Client: The target is a glutaredoxin domain-containing protein from a eukaryote.
Target sequence: MLEKSGTLAEDIVWSAINQNSLVLFSKSYCPYCKKTKETLAALGAKPLVFELDLREDGAAIQAFLFRLTRQSTVPNLFIKTKSVGGNDDVQALQRSGELVERLKKVRAIV
Starting nanobody, numbered straight along the chain: QVQLQESGGGLVQPGGSLRLSCAASGTVSLSDAAGWYRQAPGKERELVASINDGDLTLYAESVEGRFTISRDNVKNTLYLQMNSLKPEDTAMYYCRDYITGSWGQGTQVTVSS

This is the structural model for those sequences.
Amino acid sequence: MLEKSGTLAEDIVWSAINQNSLVLFSKSYCPYCKKTKETLAALGAKPLVFELDLREDGAAIQAFLFRLTRQSTVPNLFIKTKSVGGNDDVQALQRSGELVERLKKVRAIV
Amino acid sequence: QVQLQESGGGLVQPGGSLRLSCAASGTVSLSDAAGWYRQAPGKERELVASINDGDLTLYAESVEGRFTISRDNVKNTLYLQMNSLKPEDTAMYYCRDYITGSWGQGTQVTVSS
């Protein structure tokens, strides 16, 4: 079966992380995604969010993210094009103070 | 008007090497995020490798360790170095610019005794 010439999962992921300072791949029902969003919001950060459970192509996007980051789970956070990881990784960066520094560096917060 | 042009394909013996190039023509440069795909006869097009500005790369499992994607930012050219080629690598190879969604016309790679 030939792939359609339209939008690919690869296109969506690469465009999002190259064109936005903060991108979160998420599922709307996920409590770890909620925790990550709350942590970012407390710092004044507003990610571009992709709710994969609410998208027709969500499974394809998640499959590509596995290939790209080797992470099978959500949340899956990018600061610019750099993979941060999931909620555990975000909380670790928060505890060390590195999360704030990285967000300021890419101007995701003031 | 963004046109991508691949080059460097050809006929090669198993175990050989080829280097593919992809360049944008016209007034628009190749974007920071780009990749190589291939399509063998009777098969679906598959992702071979992707790169973003040298920081983040991805390879299909079947080519990892043998192929290297790279980019020359000065020439705005995407490369695919293909080593230890196998008959299974025979395909039409396409480059894609992920930001514009553009495809190249393709370059044929044939690996045969």
């Amino acid at each position: 079966m030939l792939e359609k010439s339209g939008t690919l999962a690869e296109d969506i992921v690469w465009s999002a992380i190259n064109q936005n300072s903060l991108v979160l791949f998420s599922k709307s029902y996920c409590p770890y995604c909620k925790k990550t969003k709350e942590t970012l919001a407390a710092l004044g950060a507003k990610p571009l969010v992709f709710e994969l459970d609410l998208r027709e192509d969500g499974a394809a996007i998640q499959a590509f993210l596995f290939r790209l980051t080797r992470q099978s789970t959500v949340p899956n956070l990018f600061i610019k094009t750099k993979s941060v990881g999931g909620n555990d990784d975000v909380q670790a960066l928060q505890r060390s103070g590195e999360l704030v520094e990285r967000l300021k560096k890419v101007r995701a917060i003031v | 008007q963004v046109q991508l042009q691949e080059s460097g394909g050809g006929l090669v013996q198993p175990g050989g090497s080829l280097r593919l190039s992809c360049a944008a023509s016209g007034t628009v440069s190749l974007s920071d995020a780009a990749g190589w795909y291939r399509q063998a006869p009777g098969k679906e097009r598959e992702l071979v490798a992707s790169i973003n500005d040298g920081d983040l790369t991805l390879y299909a499992e079947s080519v990892e360790g043998r192929f290297t994607i790279s980019r020359d930012n000065v020439k705005n050219t995407l490369y695919l170095q293909m080593n230890s080629l196998k008959p299974e690598d025979t395909a039409m190879y396409y480059c894609r610019d992920y930001i514009t969604g553009s495809w190249g016309q393709g370059t044929q790679v044939t690996v045969s005794s």
The structures and verdicts discussed here are all computed: a model's view of the interface, not a laboratory assay, decides what counts as better or worse.
The first candidate is Asp55Asn/Arg96Gln. In the binder's second CDR loop, Asp55 forms a salt bridge with the target's Lys82; in the third, Arg96 forms one with the target's Asp11. What does losing both charges do?

Consultant: It is expected to hurt binding badly, so the working design stays as it is. The model no longer settles on a pose, so there are no new contacts to read. Asn and Gln are polar but uncharged, so neither can form a salt bridge, which is a likely reason. The two changes are not separated.

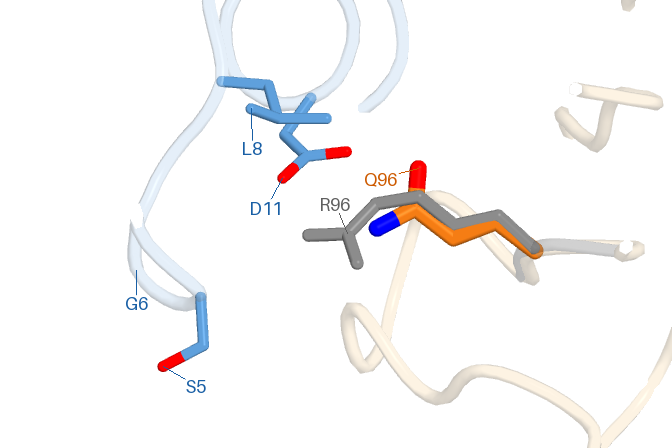
Arg96Gln, old side chain gray and new one orange, near the target's Ser5, Gly6, Leu8 and Asp11 in blue, laid onto the earlier pose. Each close-up shows one of several predicted models, with close polar atoms joined by dashes; the discussion ignores those that don't recur across predictions.

Client: Next, Ser50Leu/Leu58Trp, both in the second CDR loop. Ser50 rests on the target's Trp14, and Leu58 lies against the target's Phe64, Arg67 and Leu68. Does more bulk help?

Consultant: This candidate is predicted to bind worse, and it is set aside. Leu50 still meets Trp14, and Trp58 keeps all three neighbors while adding a hydrogen bond to the backbone of Arg67. But the binder shifts: Asp55 loses its salt bridge with Lys82, Leu56 leaves Leu68 and Tyr98 leaves Glu10. The added bulk probably costs more elsewhere than it gains locally.

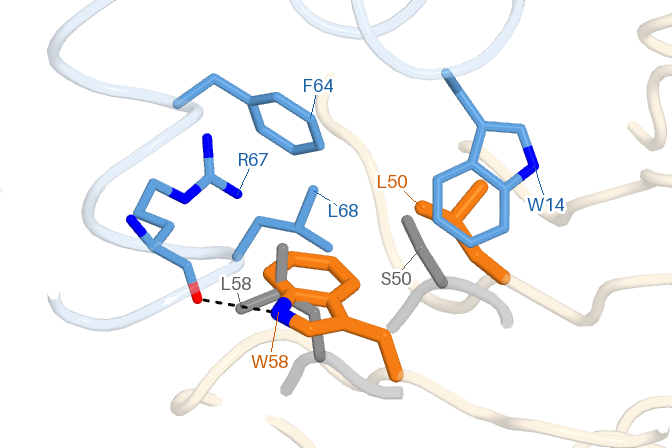
Ser50Leu and Leu58Trp beside the target's Trp14, Phe64, Arg67 and Leu68.

Client: What about Leu56Thr alone? Leu56, also in the second loop, touches the target's Trp14 and Leu68.

Consultant: By itself, this change is predicted to be very harmful, and Leu56 is kept. No dependable pose remains. Thr is smaller and more polar, so it probably gives up greasy contact with Trp14 and Leu68, at least in this version of the binder.

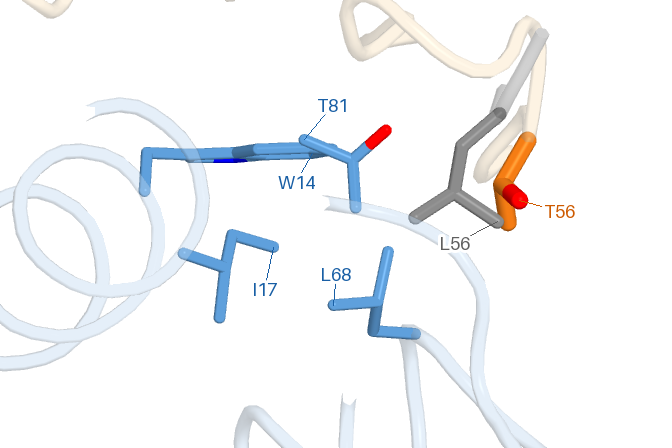
Leu56Thr near the target's Trp14, Ile17, Leu68 and Thr81.

Client: Then Asp32Glu/Ala33Met/Asn52Asp/Leu56Asp. In the first CDR loop, Asp32 only grazes the target's Asn18 and Ala33 sits on Trp14. Asn52 contacts Trp14 and Thr81 and hydrogen-bonds to Asn18, while Leu56 covers Trp14 and Leu68.

Consultant: The combination is predicted to be severely damaging, so none of it is carried forward. The model cannot place the result with confidence. An acid in place of Leu56 suits a greasy surface poorly, which may contribute, but four changes at once leave the blame shared.

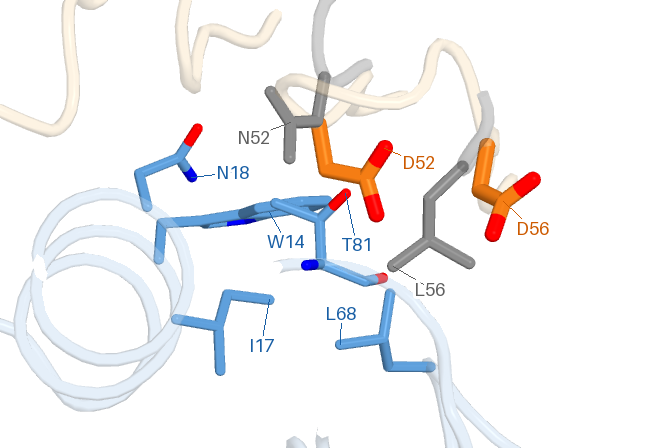
Asn52Asp and Leu56Asp near the target's Trp14, Ile17, Asn18, Leu68 and Thr81, laid onto the earlier pose.

Client: Consider Asn52Ser/Asp55Glu/Leu56Arg/Leu58Ile. The old residues are Asn52 on Trp14 and Thr81 with its hydrogen bond to Asn18, Asp55 paired with Lys82, Leu56 on Trp14 and Leu68, and Leu58 on Phe64, Arg67 and Leu68.

Consultant: Binding is expected to suffer heavily, and the working design is unchanged. Again the pose is uncertain. Glu keeps the negative charge and Ile stays greasy, so the more drastic swap is Arg for Leu56, which puts a positive charge where a greasy side chain was. That is a suspicion, not an isolated result.

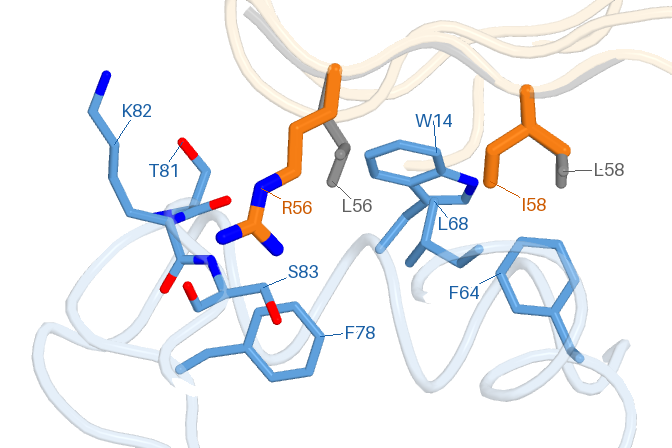
Leu56Arg and Leu58Ile near the target's Trp14, Phe64, Leu68, Phe78, Thr81, Lys82 and Ser83, laid onto the earlier pose.

Client: Now Asp32Asn/Ser50Arg/Tyr98Lys/Ile99Thr. Asp32 grazes Asn18 and Ser50 meets Trp14. In the third loop, Tyr98 touches the target's Glu10, Asp11 and Trp14, with a backbone hydrogen bond to Ser15, and Ile99 lies on Asn18.

Consultant: This one is predicted to be far worse than the working design, which stands. No reliable arrangement emerges. Lys98 could attract the nearby acids, but it lacks the aromatic ring that Tyr sets against Trp14. That loss may matter, though this mixture cannot show it.

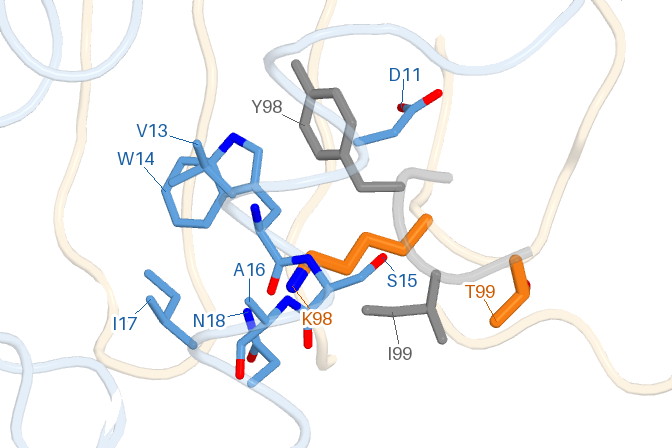
Tyr98Lys and Ile99Thr near the target's Asp11, Val13, Trp14, Ser15, Ala16, Ile17 and Asn18, laid onto the earlier pose.

Client: Leu56Phe/Leu58Glu makes one position aromatic and the other acidic. Leu56 contacts Trp14 and Leu68; Leu58 contacts Phe64, Arg67 and Leu68. Could Glu58 profit from Arg67?

Consultant: Not according to the model, which rates the pair as greatly damaging. It is dropped, with no trustworthy pose to inspect. Glu might attract Arg67, but its charge is a poor match for Phe64 and Leu68, a plausible reason. The effect of Phe56 is not isolated.

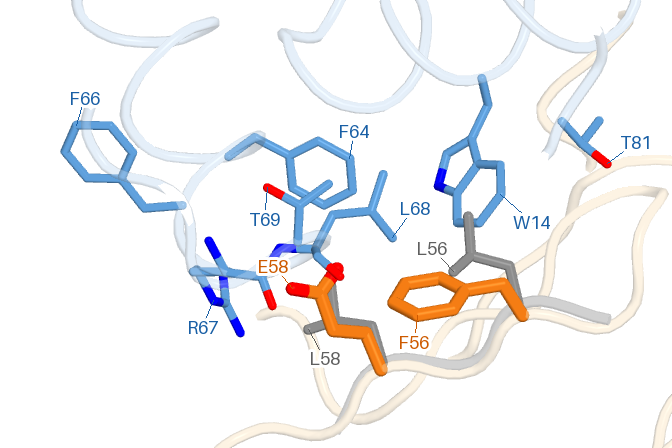
Leu56Phe and Leu58Glu near the target's Trp14, Phe64, Phe66, Arg67, Leu68, Thr69 and Thr81, laid onto the earlier pose.

Client: Leu58Gly alone, then. It removes the side chain that reaches Phe64, Arg67 and Leu68.

Consultant: A large loss is predicted from this single change, so Leu58 stays. The binder has no clear position in the model. Gly has no side chain to cover those three target residues, which probably explains the result.

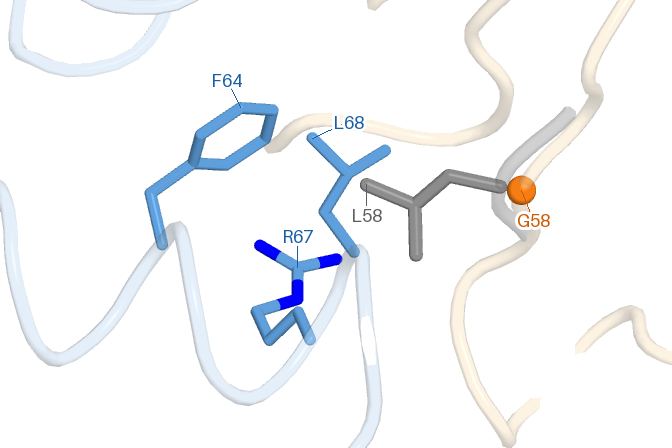
Leu58Gly beside the target's Phe64, Arg67 and Leu68, laid onto the earlier pose.

Client: And Tyr98Lys alone? Tyr98 touches Glu10, Asp11 and Trp14, and its backbone hydrogen-bonds to Ser15.

Consultant: Even alone, it is predicted to be strongly harmful, and Tyr98 is retained. The model loses a confident pose. Lys brings a charge that should suit Glu10 and Asp11, so the missing aromatic contact with Trp14 is the likelier problem.

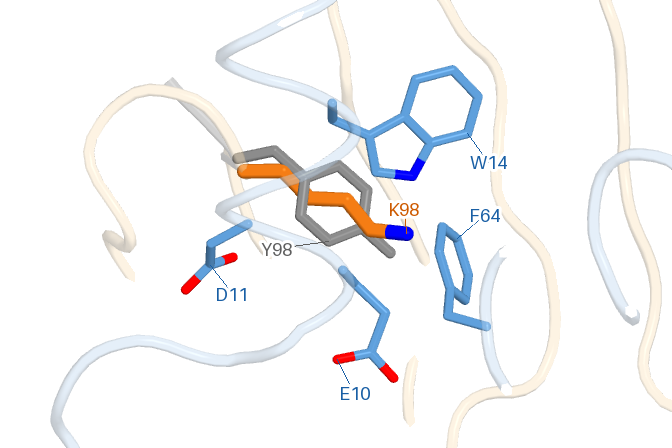
Tyr98Lys near the target's Glu10, Asp11, Trp14 and Phe64, laid onto the earlier pose.

Client: Next comes Asp32Thr/Leu56Glu/Leu58Arg/Ile99Leu. Asp32 grazes Asn18, Leu56 covers Trp14 and Leu68, Leu58 covers Phe64, Arg67 and Leu68, and Ile99 lies on Asn18.

Consultant: Expect much weaker predicted binding; the working design is kept. There is no firm pose, hence no new contacts. Two greasy residues become charged, and Arg58 would also face the like-charged Arg67. Those are reasonable suspects, but the four changes are not separated.

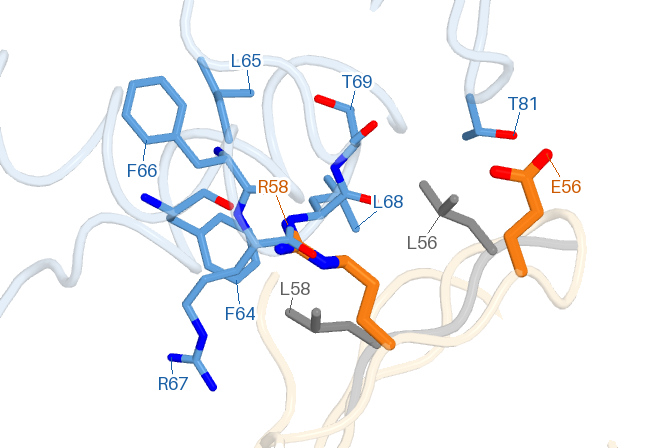
Leu56Glu and Leu58Arg near the target's Phe64, Leu65, Phe66, Arg67, Leu68, Thr69 and Thr81, laid onto the earlier pose.

Client: Asn52Met/Leu58Phe stays greasy at position 58. Asn52 contacts Trp14 and Thr81 and hydrogen-bonds to Asn18; Leu58 touches Phe64, Arg67 and Leu68.

Consultant: Greasy or not, the pair is predicted to be highly damaging and goes no further. The model finds no secure placement. Met cannot replace the hydrogen bond from the Asn52 side chain to Asn18, which may be part of the cost. Whether Phe58 also hurts is unresolved.

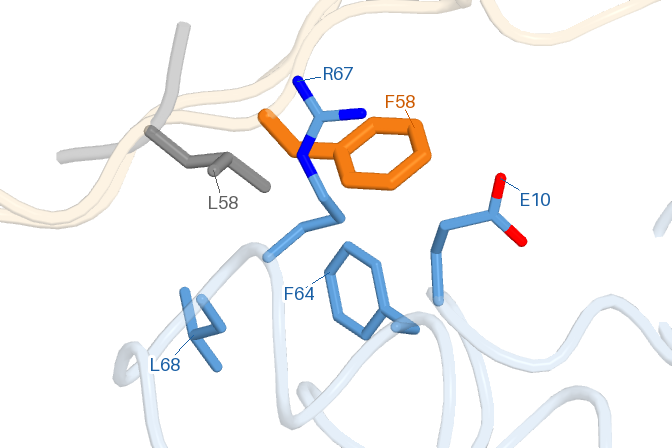
Leu58Phe near the target's Glu10, Phe64, Arg67 and Leu68.

Client: Ala33Thr is a small change in the first loop, where Ala33 rests on Trp14.

Consultant: Small as it looks, it is predicted to be very harmful, so Ala33 remains. The pose becomes unreliable. Thr is bulkier and more polar than Ala, and probably suits the contact with Trp14 less well.

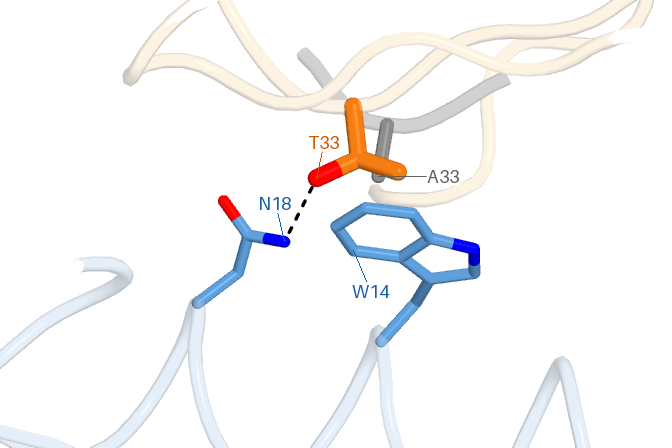
Ala33Thr near the target's Trp14 and Asn18.

Client: Gly54Asp is in the second loop. Gly54 has no steady contact with the target. Is an acid useful there?

Consultant: Yes: it is predicted to be helpful, and Asp54 joins the working design. It hydrogen-bonds to the target's Thr81, although Asp55 loses its salt bridge with Lys82. Gly had no side chain to offer; Asp supplies a polar, charged one, probably enough to outweigh the lost pairing.

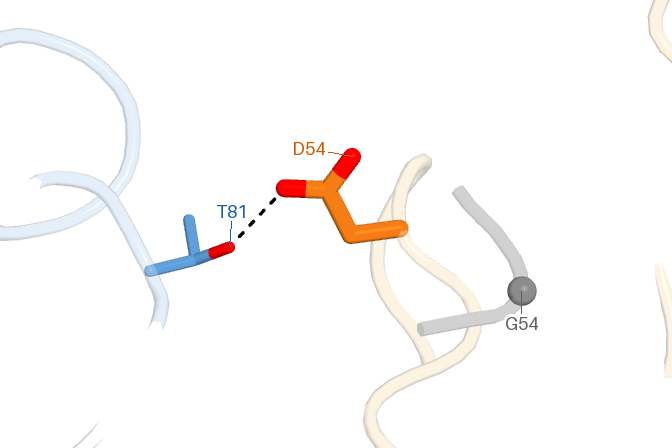
Gly54Asp beside the target's Thr81, with the old binder laid onto the new pose.

Client: On that version, try Asp53Tyr/Tyr98Arg. Asp53 grazes Asn18, while Tyr98 still touches Glu10, Asp11 and Trp14 and keeps its backbone hydrogen bond to Ser15.

Consultant: The candidate is predicted to bind far worse, and both old residues stay. No pose can be trusted. Like Lys, Arg98 offers charge to the acids but no aromatic ring to Trp14, a likely weakness. Tyr53 is not tested separately.

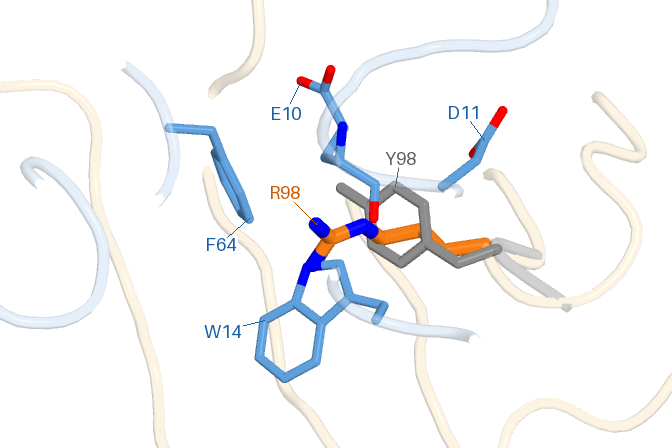
Tyr98Arg near the target's Glu10, Asp11, Trp14 and Phe64, laid onto the earlier pose.

Client: Leu58Ile/Gly101Lys combines a subtle swap with a new charge in the third loop. Leu58 touches Phe64, Arg67 and Leu68; Gly101 has no steady contact.

Consultant: Together they are predicted to be advantageous, and both are carried forward. Ile58 keeps all three of the old contacts, while Lys101 now reaches the target's Thr7 and Asp11. A positive side chain near Asp11 is a sensible source of the gain, but the pair is not split.

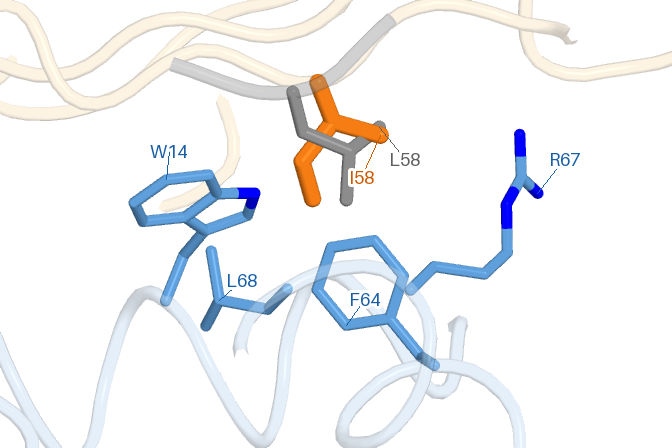
Leu58Ile near the target's Trp14, Phe64, Arg67 and Leu68.

Client: Then Tyr59Trp/Arg96His/Tyr98Met/Ile99Leu. Tyr59 grazes Arg67. Arg96 pairs with Asp11, hydrogen-bonds to the backbone of Gly6 and touches Leu8. Tyr98 keeps its contacts with Glu10, Asp11, Trp14 and Ser15, and Ile99 now meets Ser15 and Gln19.

Consultant: It is expected to hurt greatly, and all four changes are discarded. The binder shifts. Trp59 gains a backbone hydrogen bond to Arg67, and Met98 touches Trp14, Asn18 and Gln19, but His96 and Leu99 hold nothing steadily. Asp32, Ala33 and Tyr37 also lose contacts. Losing the Arg96 salt bridge is probably part of the damage.

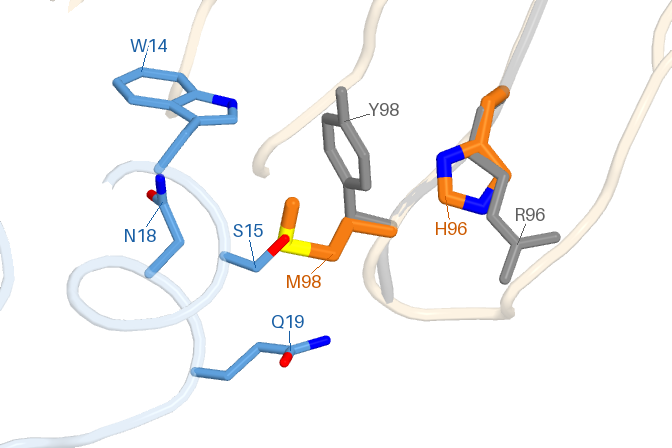
Arg96His and Tyr98Met near the target's Trp14, Ser15, Asn18 and Gln19, with the old binder laid onto the new pose.

Client: Ala34Val/Leu56Thr/Ile58Val/Tyr98Phe revisits several positions. Ala34 touches nothing on the target, Leu56 covers Trp14 and Leu68, Ile58 covers Phe64, Arg67 and Leu68, and Tyr98 has the contacts just described.

Consultant: This set is predicted to be beneficial, and all four changes enter the working design. Thr56 keeps Trp14 and hydrogen-bonds to Lys82, Val58 holds its three neighbors, and Phe98 still meets Glu10, Asp11 and Trp14 without the backbone bond to Ser15. Asp54 now forms a salt bridge with Lys82. Polar contacts around Lys82 may repay the lost greasy one, but no single change earns the credit. Thr56 failed alone in the starting design, so its value seems to depend on context.

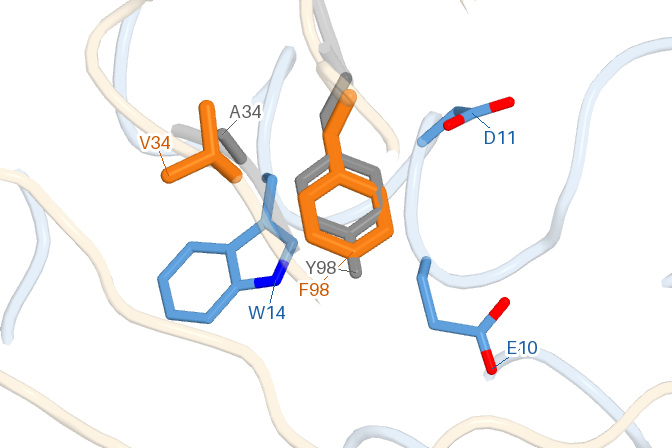
Ala34Val and Tyr98Phe near the target's Glu10, Asp11 and Trp14.

Client: Now Asp32Arg/Ser50Thr/Val58Phe/Phe98Tyr. Asp32 lies on Asn18, Ser50 on Trp14, Val58 on Phe64, Arg67 and Leu68, and Phe98 on Glu10, Asp11 and Trp14.

Consultant: The prediction is worse binding, so the working design holds. Tyr98 recovers the backbone hydrogen bond to Ser15, Thr50 keeps Trp14, and Arg32 gains a hydrogen bond to the backbone of Asn18. However, Arg32 comes close to the like-charged Lys80, and Phe58 keeps only Arg67. Those two drawbacks probably outweigh the gains, though the changes are not separated.

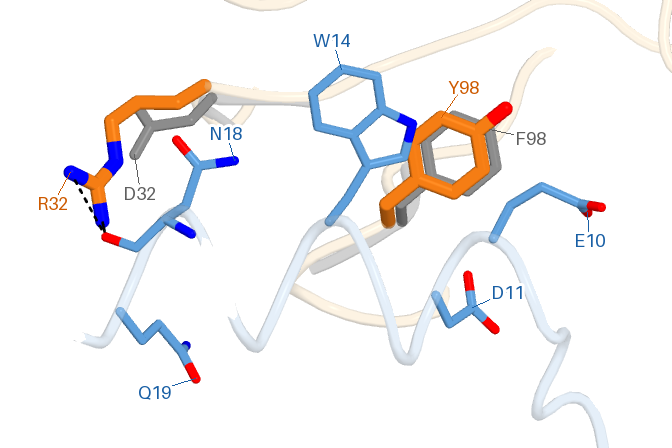
Asp32Arg and Phe98Tyr near the target's Glu10, Asp11, Trp14, Asn18 and Gln19.

Client: Asp54Arg/Lys101Leu alters two of the residues gained along the way. Asp54 hydrogen-bonds to Thr81 and pairs with Lys82; Lys101 touches Thr7 and hydrogen-bonds to it.

Consultant: The swap is predicted to be harmful, and it is rejected. Arg54 merely grazes Thr81, and Leu101 moves to Asp11. Thr56 also loses its hydrogen bond to Lys82, though Ser50 gains one to Trp14. Arg and Lys82 carry like charges, a probable reason, but the contribution of Leu101 remains open.

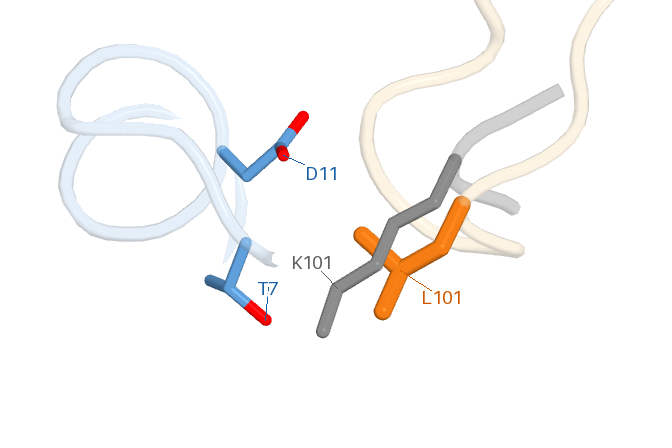
Lys101Leu near the target's Thr7 and Asp11.

Client: Which design is the best overall, and how does it differ from the start?

Consultant: It is the working design that already carries Ala34Val, Gly54Asp, Leu56Thr, Leu58Val, Tyr98Phe and Gly101Lys. It is predicted to be far better than the starting nanobody.
Best design: QVQLQESGGGLVQPGGSLRLSCAASGTVSLSDAVGWYRQAPGKERELVASINDDDTTVYAESVEGRFTISRDNVKNTLYLQMNSLKPEDTAMYYCRDFITKSWGQGTQVTVSS

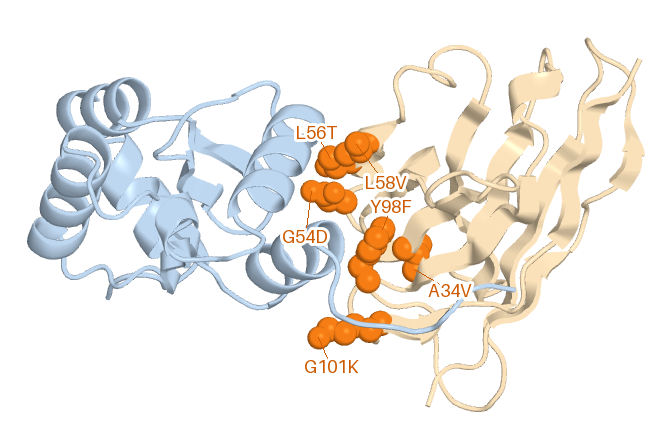
The whole complex, target pale blue and binder pale orange, with the side chains that differ from the start as orange spheres.

Client: So what does this target want from a binder?

Consultant: The predictions favor a binder built around the target's Trp14. Position 98 should bring an aromatic side chain there: Tyr and Phe both appear in favored designs, while Lys fails alone and Arg and Met fail in combinations. Position 33 should stay small, since Thr alone is damaging. Ser50 and Asn52 are best kept, though their replacements were only tried in mixtures.

Against Phe64, Arg67 and Leu68, position 58 wants a modest greasy side chain: Leu, Ile or Val. Gly alone is damaging, and Trp, Phe, Glu and Arg appear only in losing combinations.

Near Thr81 and Lys82, an acid at position 54 is the clearest single gain. Position 56 depends on its surroundings: Thr hurts in the starting design but belongs to the best one, whereas charged replacements appear only in losing sets. Arg96, facing Asp11, looks worth keeping, and Lys101 is a promising partner near Thr7, though neither is proven alone.

What to avoid, then, is charge against the greasy patch, extra bulk or polarity at position 33, and positive side chains close to the target's own lysines.